Researcher: The target is a DUF4783 domain-containing protein from Bacteroidota, possibly just one domain of it: MKTRLIISTIIISFSISLHAQDSDQVMSQIKAAIKSMNASALASHFSDRIDLETPGIDGSYSKNQAEVIINDFFKKEPLKSFTINHQGSSNDGSKYMIGTYINKSDKEYRVYILIKISGDNFKINQLQFEED

The starting binder is a nanobody: EVQLVESGGGLVQTGGSLRLSCTASGSILSFYFMGWYRQVPGTQYELVAGINSKGRTNYEDSVKGRFTISRDNAKNTLYLQMNSLKPEDTGMYYCAGLQNSANSPSWGQGTQVTVSS

Predicted starting complex, target first:
Amino acid sequence: MKTRLIISTIIISFSISLHAQDSDQVMSQIKAAIKSMNASALASHFSDRIDLETPGIDGSYSKNQAEVIINDFFKKEPLKSFTINHQGSSNDGSKYMIGTYINKSDKEYRVYILIKISGDNFKINQLQFEED
Amino acid sequence: EVQLVESGGGLVQTGGSLRLSCTASGSILSFYFMGWYRQVPGTQYELVAGINSKGRTNYEDSVKGRFTISRDNAKNTLYLQMNSLKPEDTGMYYCAGLQNSANSPSWGQGTQVTVSS
Repeated sequence: MKTRLIISTIIISFSISLHAQDSDQVMSQIKAAIKSMNASALASHFSDRIDLETPGIDGSYSKNQAEVIINDFFKKEPLKSFTINHQGSSNDGSKYMIGTYINKSDKEYRVYILIKISGDNFKINQLQFEED
Repeated sequence: EVQLVESGGGLVQTGGSLRLSCTASGSILSFYFMGWYRQVPGTQYELVAGINSKGRTNYEDSVKGRFTISRDNAKNTLYLQMNSLKPEDTGMYYCAGLQNSANSPSWGQGTQVTVSS
């Protein structure tokens, strides 16, 4: 009987932890999605509307439209390396990352990622791949 | 190494304006990103406004519509025009730049902005 109470307490605590993500975890997941060229994994972090720039594309898109655009970018610009050069925050609680995406043809893109709080989660609000 | 020197801080009344300048010892075109950061003692540096090499700007929500970041490449100077100032804008303001030739940002020494009620 005492063992059932301990299990219930552990499950409740674990469930609460799984529903709230910290910004470091979300930023790590975003980096991993880009490093694996996984458009679906990356798009799981998109806000409902996202400001997106890739070569020839610069606008505001729905999450689903942006996933298609990013998948096309990964197909056309297959990754050689991706690194984060700088990250930080603003007083409004937003986070940002600035990185370098190098494709297999050694073409370099500066990557800008803005992450804002949406409810209990951090979501990508802006994503840009700018030619250096 | 390109050095950054801020100026233009001071004491101003609520609703007033200040223009901060950040002059580089070399070409600011070497920076792919530049920003103005604010620190209140005991806190981390927080990005207030940024500008990239393409001229794309970004602002924290509390300063949108009041502050304008800009560059003058011929003068190697980054600006922050600060209008409709509020007491919560008080802090030490730093210019920073990111460049491919360095592993960490270049920072200025800071300029104090104090907004009185």

How does it sit?

Modeller: Every structure and binding effect here comes from prediction, with nothing measured. Numbering runs sequentially along each chain, without an antibody scheme. The nanobody lies across the target's strands. Its CDR1 residues Y32 and F33 rest on target I98, CDR2 meets an acidic patch, and CDR3 reaches target H86 and R110. Framework residues E46 and L47 hydrogen-bond to target S89 and S90.

Researcher: How would you characterise the impact of N52L+N100F on the bound state?

Modeller: It is predicted to be stabilised, making this the best design so far. In CDR2, L52 stays against target Y112 but gives up the asparagine's hydrogen bond to E130. In CDR3, F100 bonds to target R110 through its backbone and packs against D132. Binder Y32 and F33 also settle onto target Y112. Added nonpolar contact may outweigh the lost polar links, though neither swap can be credited alone.

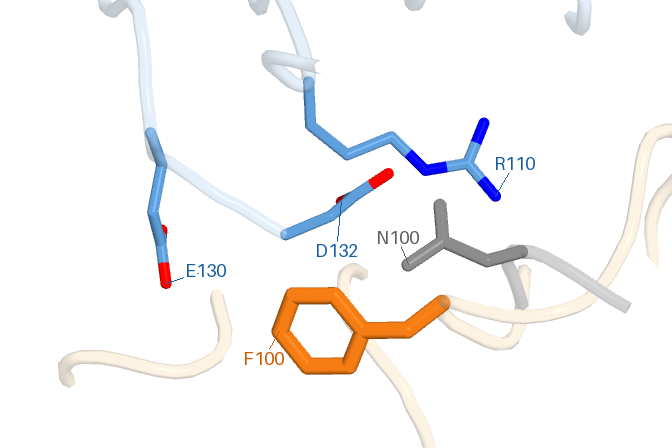
N100F near target R110, E130 and D132, with the old binder overlaid on the new pose: old side chain gray, new orange, target residues blue. In every panel, a dashed line is a polar contact in that particular model; the description keeps to bonds found in a majority of the models.

Researcher: If that binder carried Y32M+F100G, would its binding get stronger?

Modeller: No, it is predicted to weaken sharply, so both swaps are dropped. Binder Y32 covered target I98, R110, Y112 and E130, and F100 lay against D132. The mutant has no reliable pose. Removing both rings plausibly strips away too much packing surface.

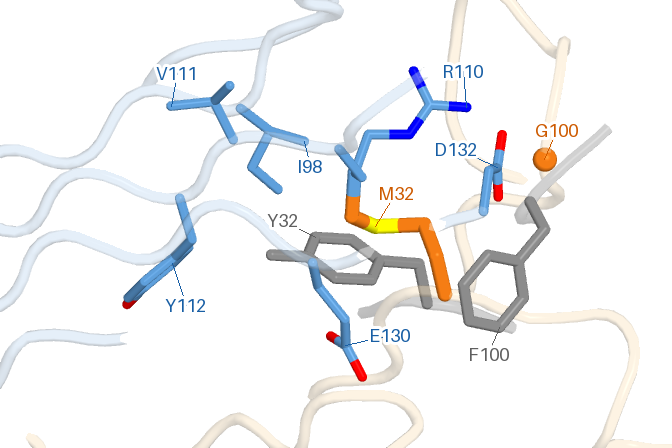
Y32M+F100G with target I98, R110, V111, Y112, E130 and D132.

Researcher: Any binding benefit from Y32T+S53K?

Modeller: None. It's a large predicted liability, and we leave it behind. The small T32 reaches only target R110, abandoning the rest of the tyrosine's patch. In CDR2, S53 hydrogen-bonded to target E130, whereas lysine only grazes it despite their opposite charges. Either loss could matter.

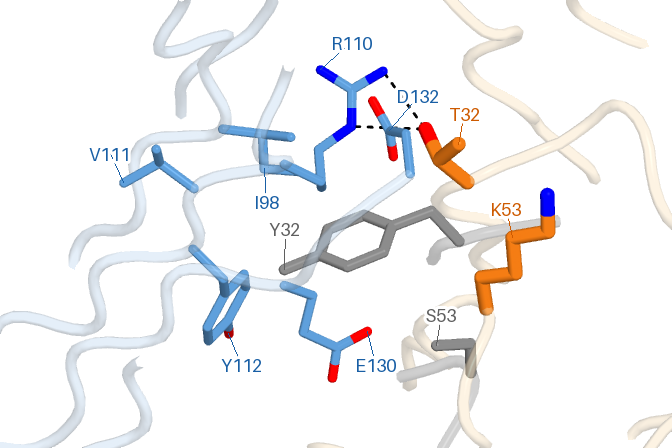
Y32T+S53K with target I98, R110, V111, Y112, E130 and D132.

Researcher: Can the S53Y+N58L mutant out-bind the best design so far?

Modeller: No, it falls far short in the prediction and is discarded. Binder Y53 finds no lasting contact. CDR2's N58 packed on target L114 and hydrogen-bonded to K116; leucine cannot make that bond and lies against Y112 instead. The pose shifts, and binder Y32 and F33 lose target Y112.

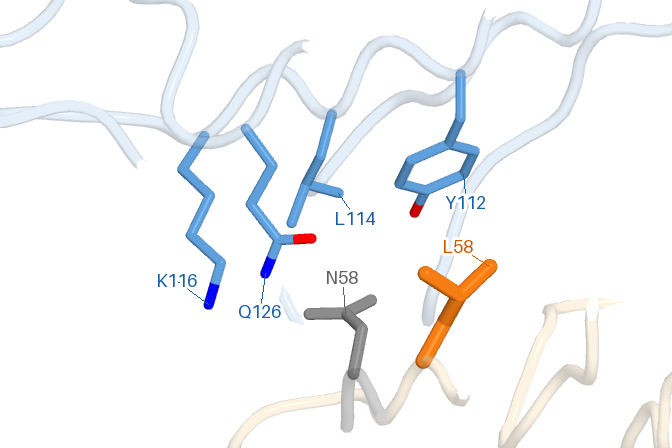
N58L with target Y112, L114, K116 and Q126.

Researcher: Give a verdict on L52S+S53H: tighter, looser, or same binding?

Modeller: Much looser, as modelled, so neither stays. Binder L52 leaned on target Y112 while S53 bonded to E130. Shrinking one and enlarging the other may spoil the local fit, but no dependable pose emerges to confirm that.

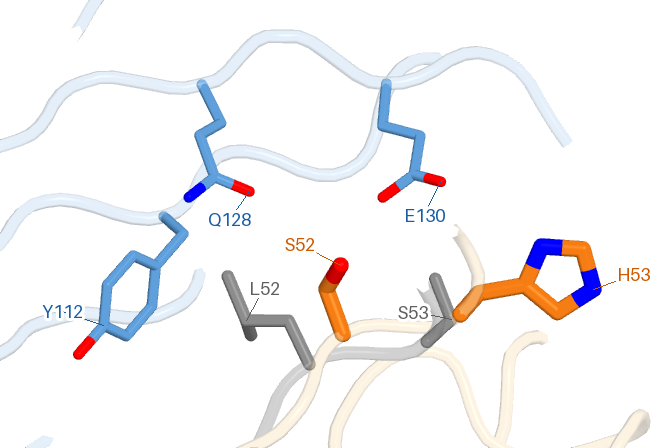
L52S+S53H with target Y112, Q128 and E130.

Researcher: What does Y32F+L98F do to the bound state?

Modeller: It is expected to stabilise it, and this becomes the best design so far. Binder F32 keeps the tyrosine's partners and adds target V111, so the hydroxyl appears dispensable. In CDR3, F98 retains the leucine's contacts with target I98 and R110 and extends to N85 and H86. Flat rings seem suited to covering these strands, although the swaps' shares cannot be separated.

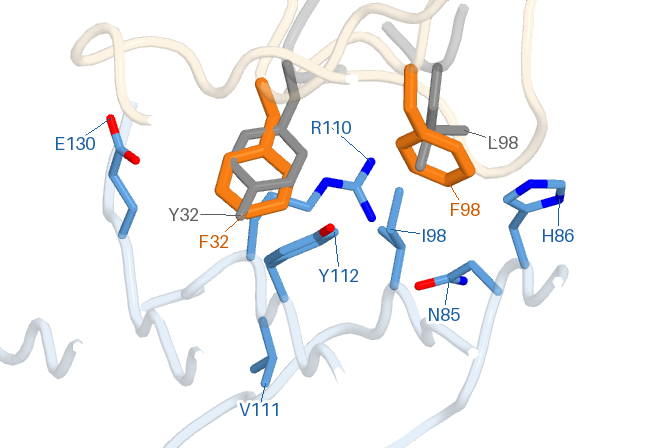
Y32F+L98F with target N85, H86, I98, R110, V111, Y112 and E130.

Researcher: Would adding K54R strengthen binding?

Modeller: No, predicted binding stays about the same, so we keep lysine. Both side chains at this CDR2 position form a salt bridge with target E53 and touch E130. Either positive group seems to serve.

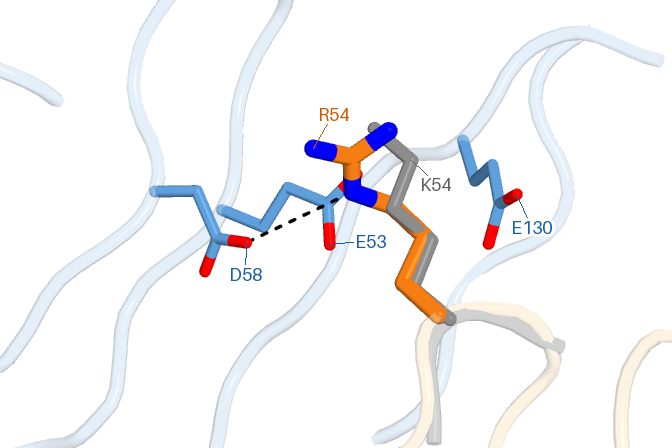
K54R with target E53, D58 and E130.

Researcher: Is there any benefit from L52I+R56E?

Modeller: None; the pair is a predicted liability and is not kept. Binder I52 touches target Y112 and Q128 just as leucine does. CDR2's R56, however, formed salt bridges with target D51 and D58, and glutamate replaces them with a negative charge beside D51. Charge reversal is the likelier cause.

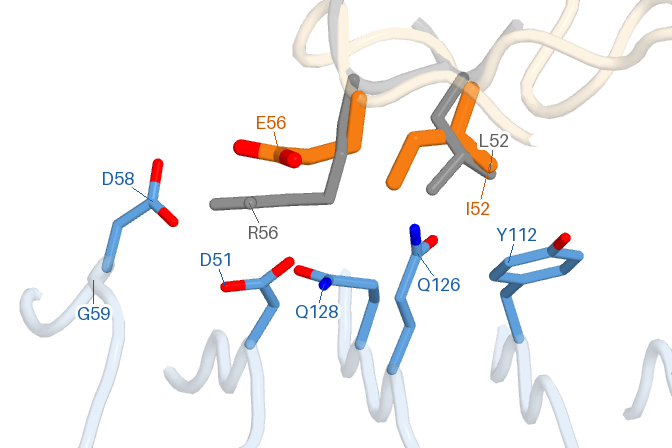
L52I+R56E with target D51, D58, G59, Y112, Q126 and Q128.

Researcher: Can S53Y+F98E out-bind the best design so far?

Modeller: No, the prediction is a tie, so nothing changes. Binder Y53 trades serine's hydrogen bond to target E130 for packing against it. Binder E98 loses the ring's contact with target I98, but hydrogen-bonds to N85 and H86 and pairs with positively charged R110. These polar links may compensate. S53Y evidently need not be damaging in every setting.

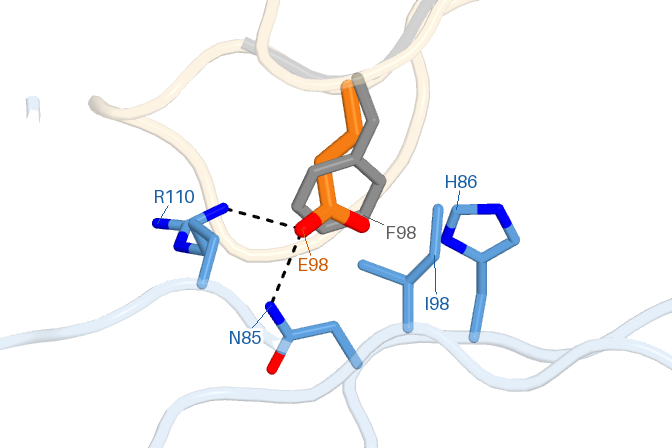
F98E with target N85, H86, I98 and R110.

Researcher: Tighter, looser or the same with P105M?

Modeller: Tighter, by prediction, and it joins the best design so far. Proline and methionine at this CDR3 position both touch target H86, so that contact alone doesn't explain it. Elsewhere, binder F100 gains target I98 and G99, and F33 gains Y96, while S53 loses its bond to E130. Releasing proline's backbone constraint may let the loop settle differently.

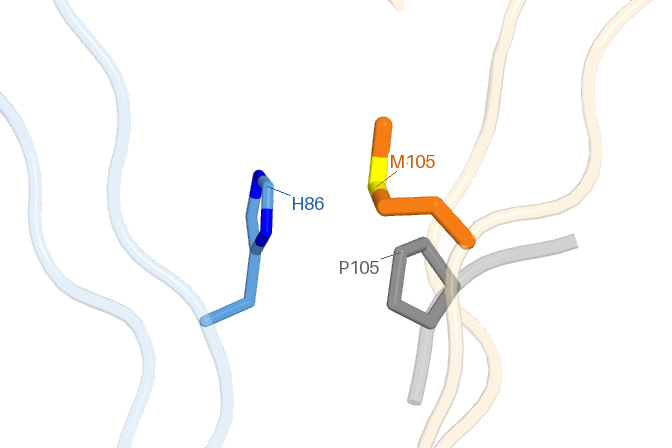
P105M with target H86.

Researcher: How does F98A+F100Q affect the bound state?

Modeller: It is predicted to be greatly destabilised, so both rings stay. Binder A98 still touches target I98 but loses N85 and H86. Binder F100 covered target N85, I98, G99 and R110; glutamine instead bonds to R110 and E130 and rests on D132. Those bonds apparently cannot replace the combined packing.

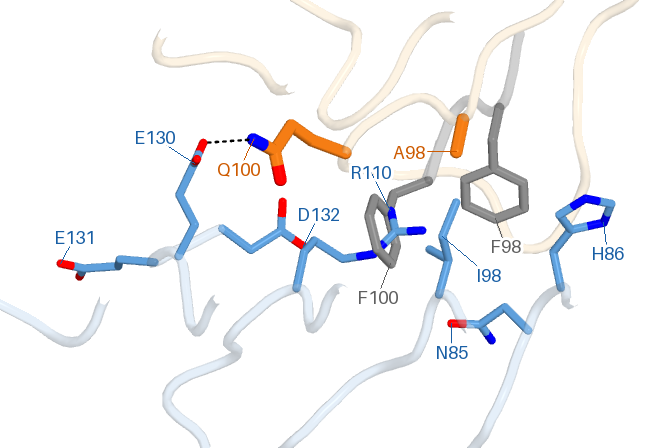
F98A+F100Q with target N85, H86, I98, R110, E130, E131 and D132.

Researcher: If the binder carried F33L, would it hold more strongly?

Modeller: No, it is expected to hold about equally, and F33 remains. Leucine keeps target Y96 and I98 while losing Y112. A smaller hydrophobic side chain seems sufficient here.

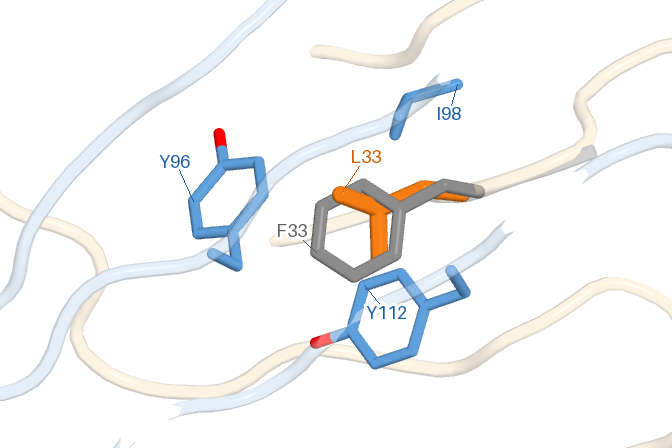
F33L with target Y96, I98 and Y112.

Researcher: Any gain from F33Y+N58L?

Modeller: None. It's a modelled liability and is set aside. Binder Y33 loses target Y112, while L58 keeps L114 but lacks the hydrogen bond to K116. Since F33L loses Y112 harmlessly, the missing bond is a reasonable suspect, though the added hydroxyl could also contribute.

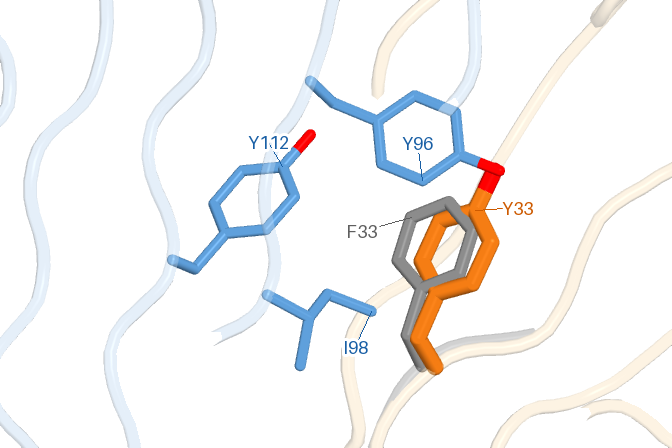
F33Y with target Y96, I98 and Y112.

Researcher: Can N58Y+F100M beat the best design so far?

Modeller: No, its predicted binding falls short, so it isn't adopted. Binder Y58 keeps target L114 and bonds to S90, D92 and S94, but forfeits K116. Binder M100 only brushes target R110 and D132, vacating the ring's patch. The new hydrogen bonds seem not to offset those losses.

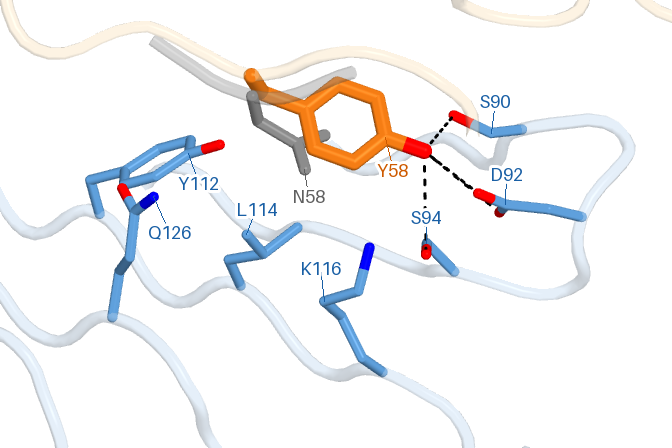
N58Y with target S90, D92, S94, Y112, L114, K116 and Q126.

Researcher: Your verdict on K54R+Q99E?

Modeller: The same predicted binding, so neither is carried forward. Binder R54 reproduces lysine's contacts with target E53 and E130. At CDR3 position 99, neither glutamine nor glutamate engages the target consistently, which may explain the indifference to charge.

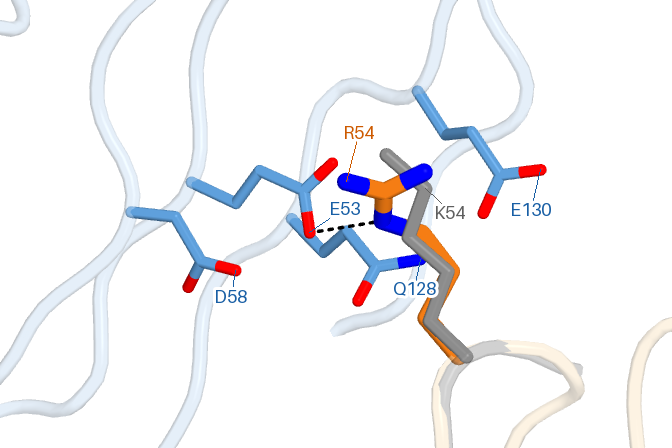
K54R with target E53, D58, Q128 and E130.

Researcher: Which design is best overall?

Modeller: The one carrying Y32F+N52L+L98F+N100F+P105M. Its predicted binding is far better than the start's, with a confidently modelled interface: EVQLVESGGGLVQTGGSLRLSCTASGSILSFFFMGWYRQVPGTQYELVAGILSKGRTNYEDSVKGRFTISRDNAKNTLYLQMNSLKPEDTGMYYCAGFQFSANSMSWGQGTQVTVSS

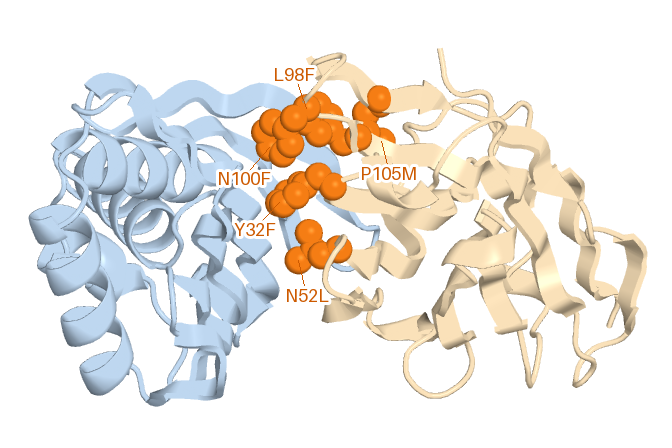
The whole final complex, target pale blue and binder pale orange, with side chains that differ from the start as orange spheres.

Researcher: What does this target want from a binder?

Modeller: The predictions favor broad hydrophobic cover around target I98, R110 and Y112, supplied by phenylalanines at binder 32, 98 and 100, supported by leucine at 52 and phenylalanine or leucine at 33. Binder 98 may also accept glutamate, which reaches the nearby polar groups. Methionine is favored over proline at 105.

Around that core, they favor positive charge facing the target's acids: lysine or arginine at binder 54 for E53, and arginine at 56 for D51 and D58. Binder N58 supplies a hydrogen bond to target K116. The framework contacts from binder E46, L47 and D61 persist, though no swap tests them.

Avoid negative charge at binder 56, replacing N58 with leucine or tyrosine, and giving up the rings at 32 or 100. Those warnings all come from paired swaps, so each residue's share remains an inference.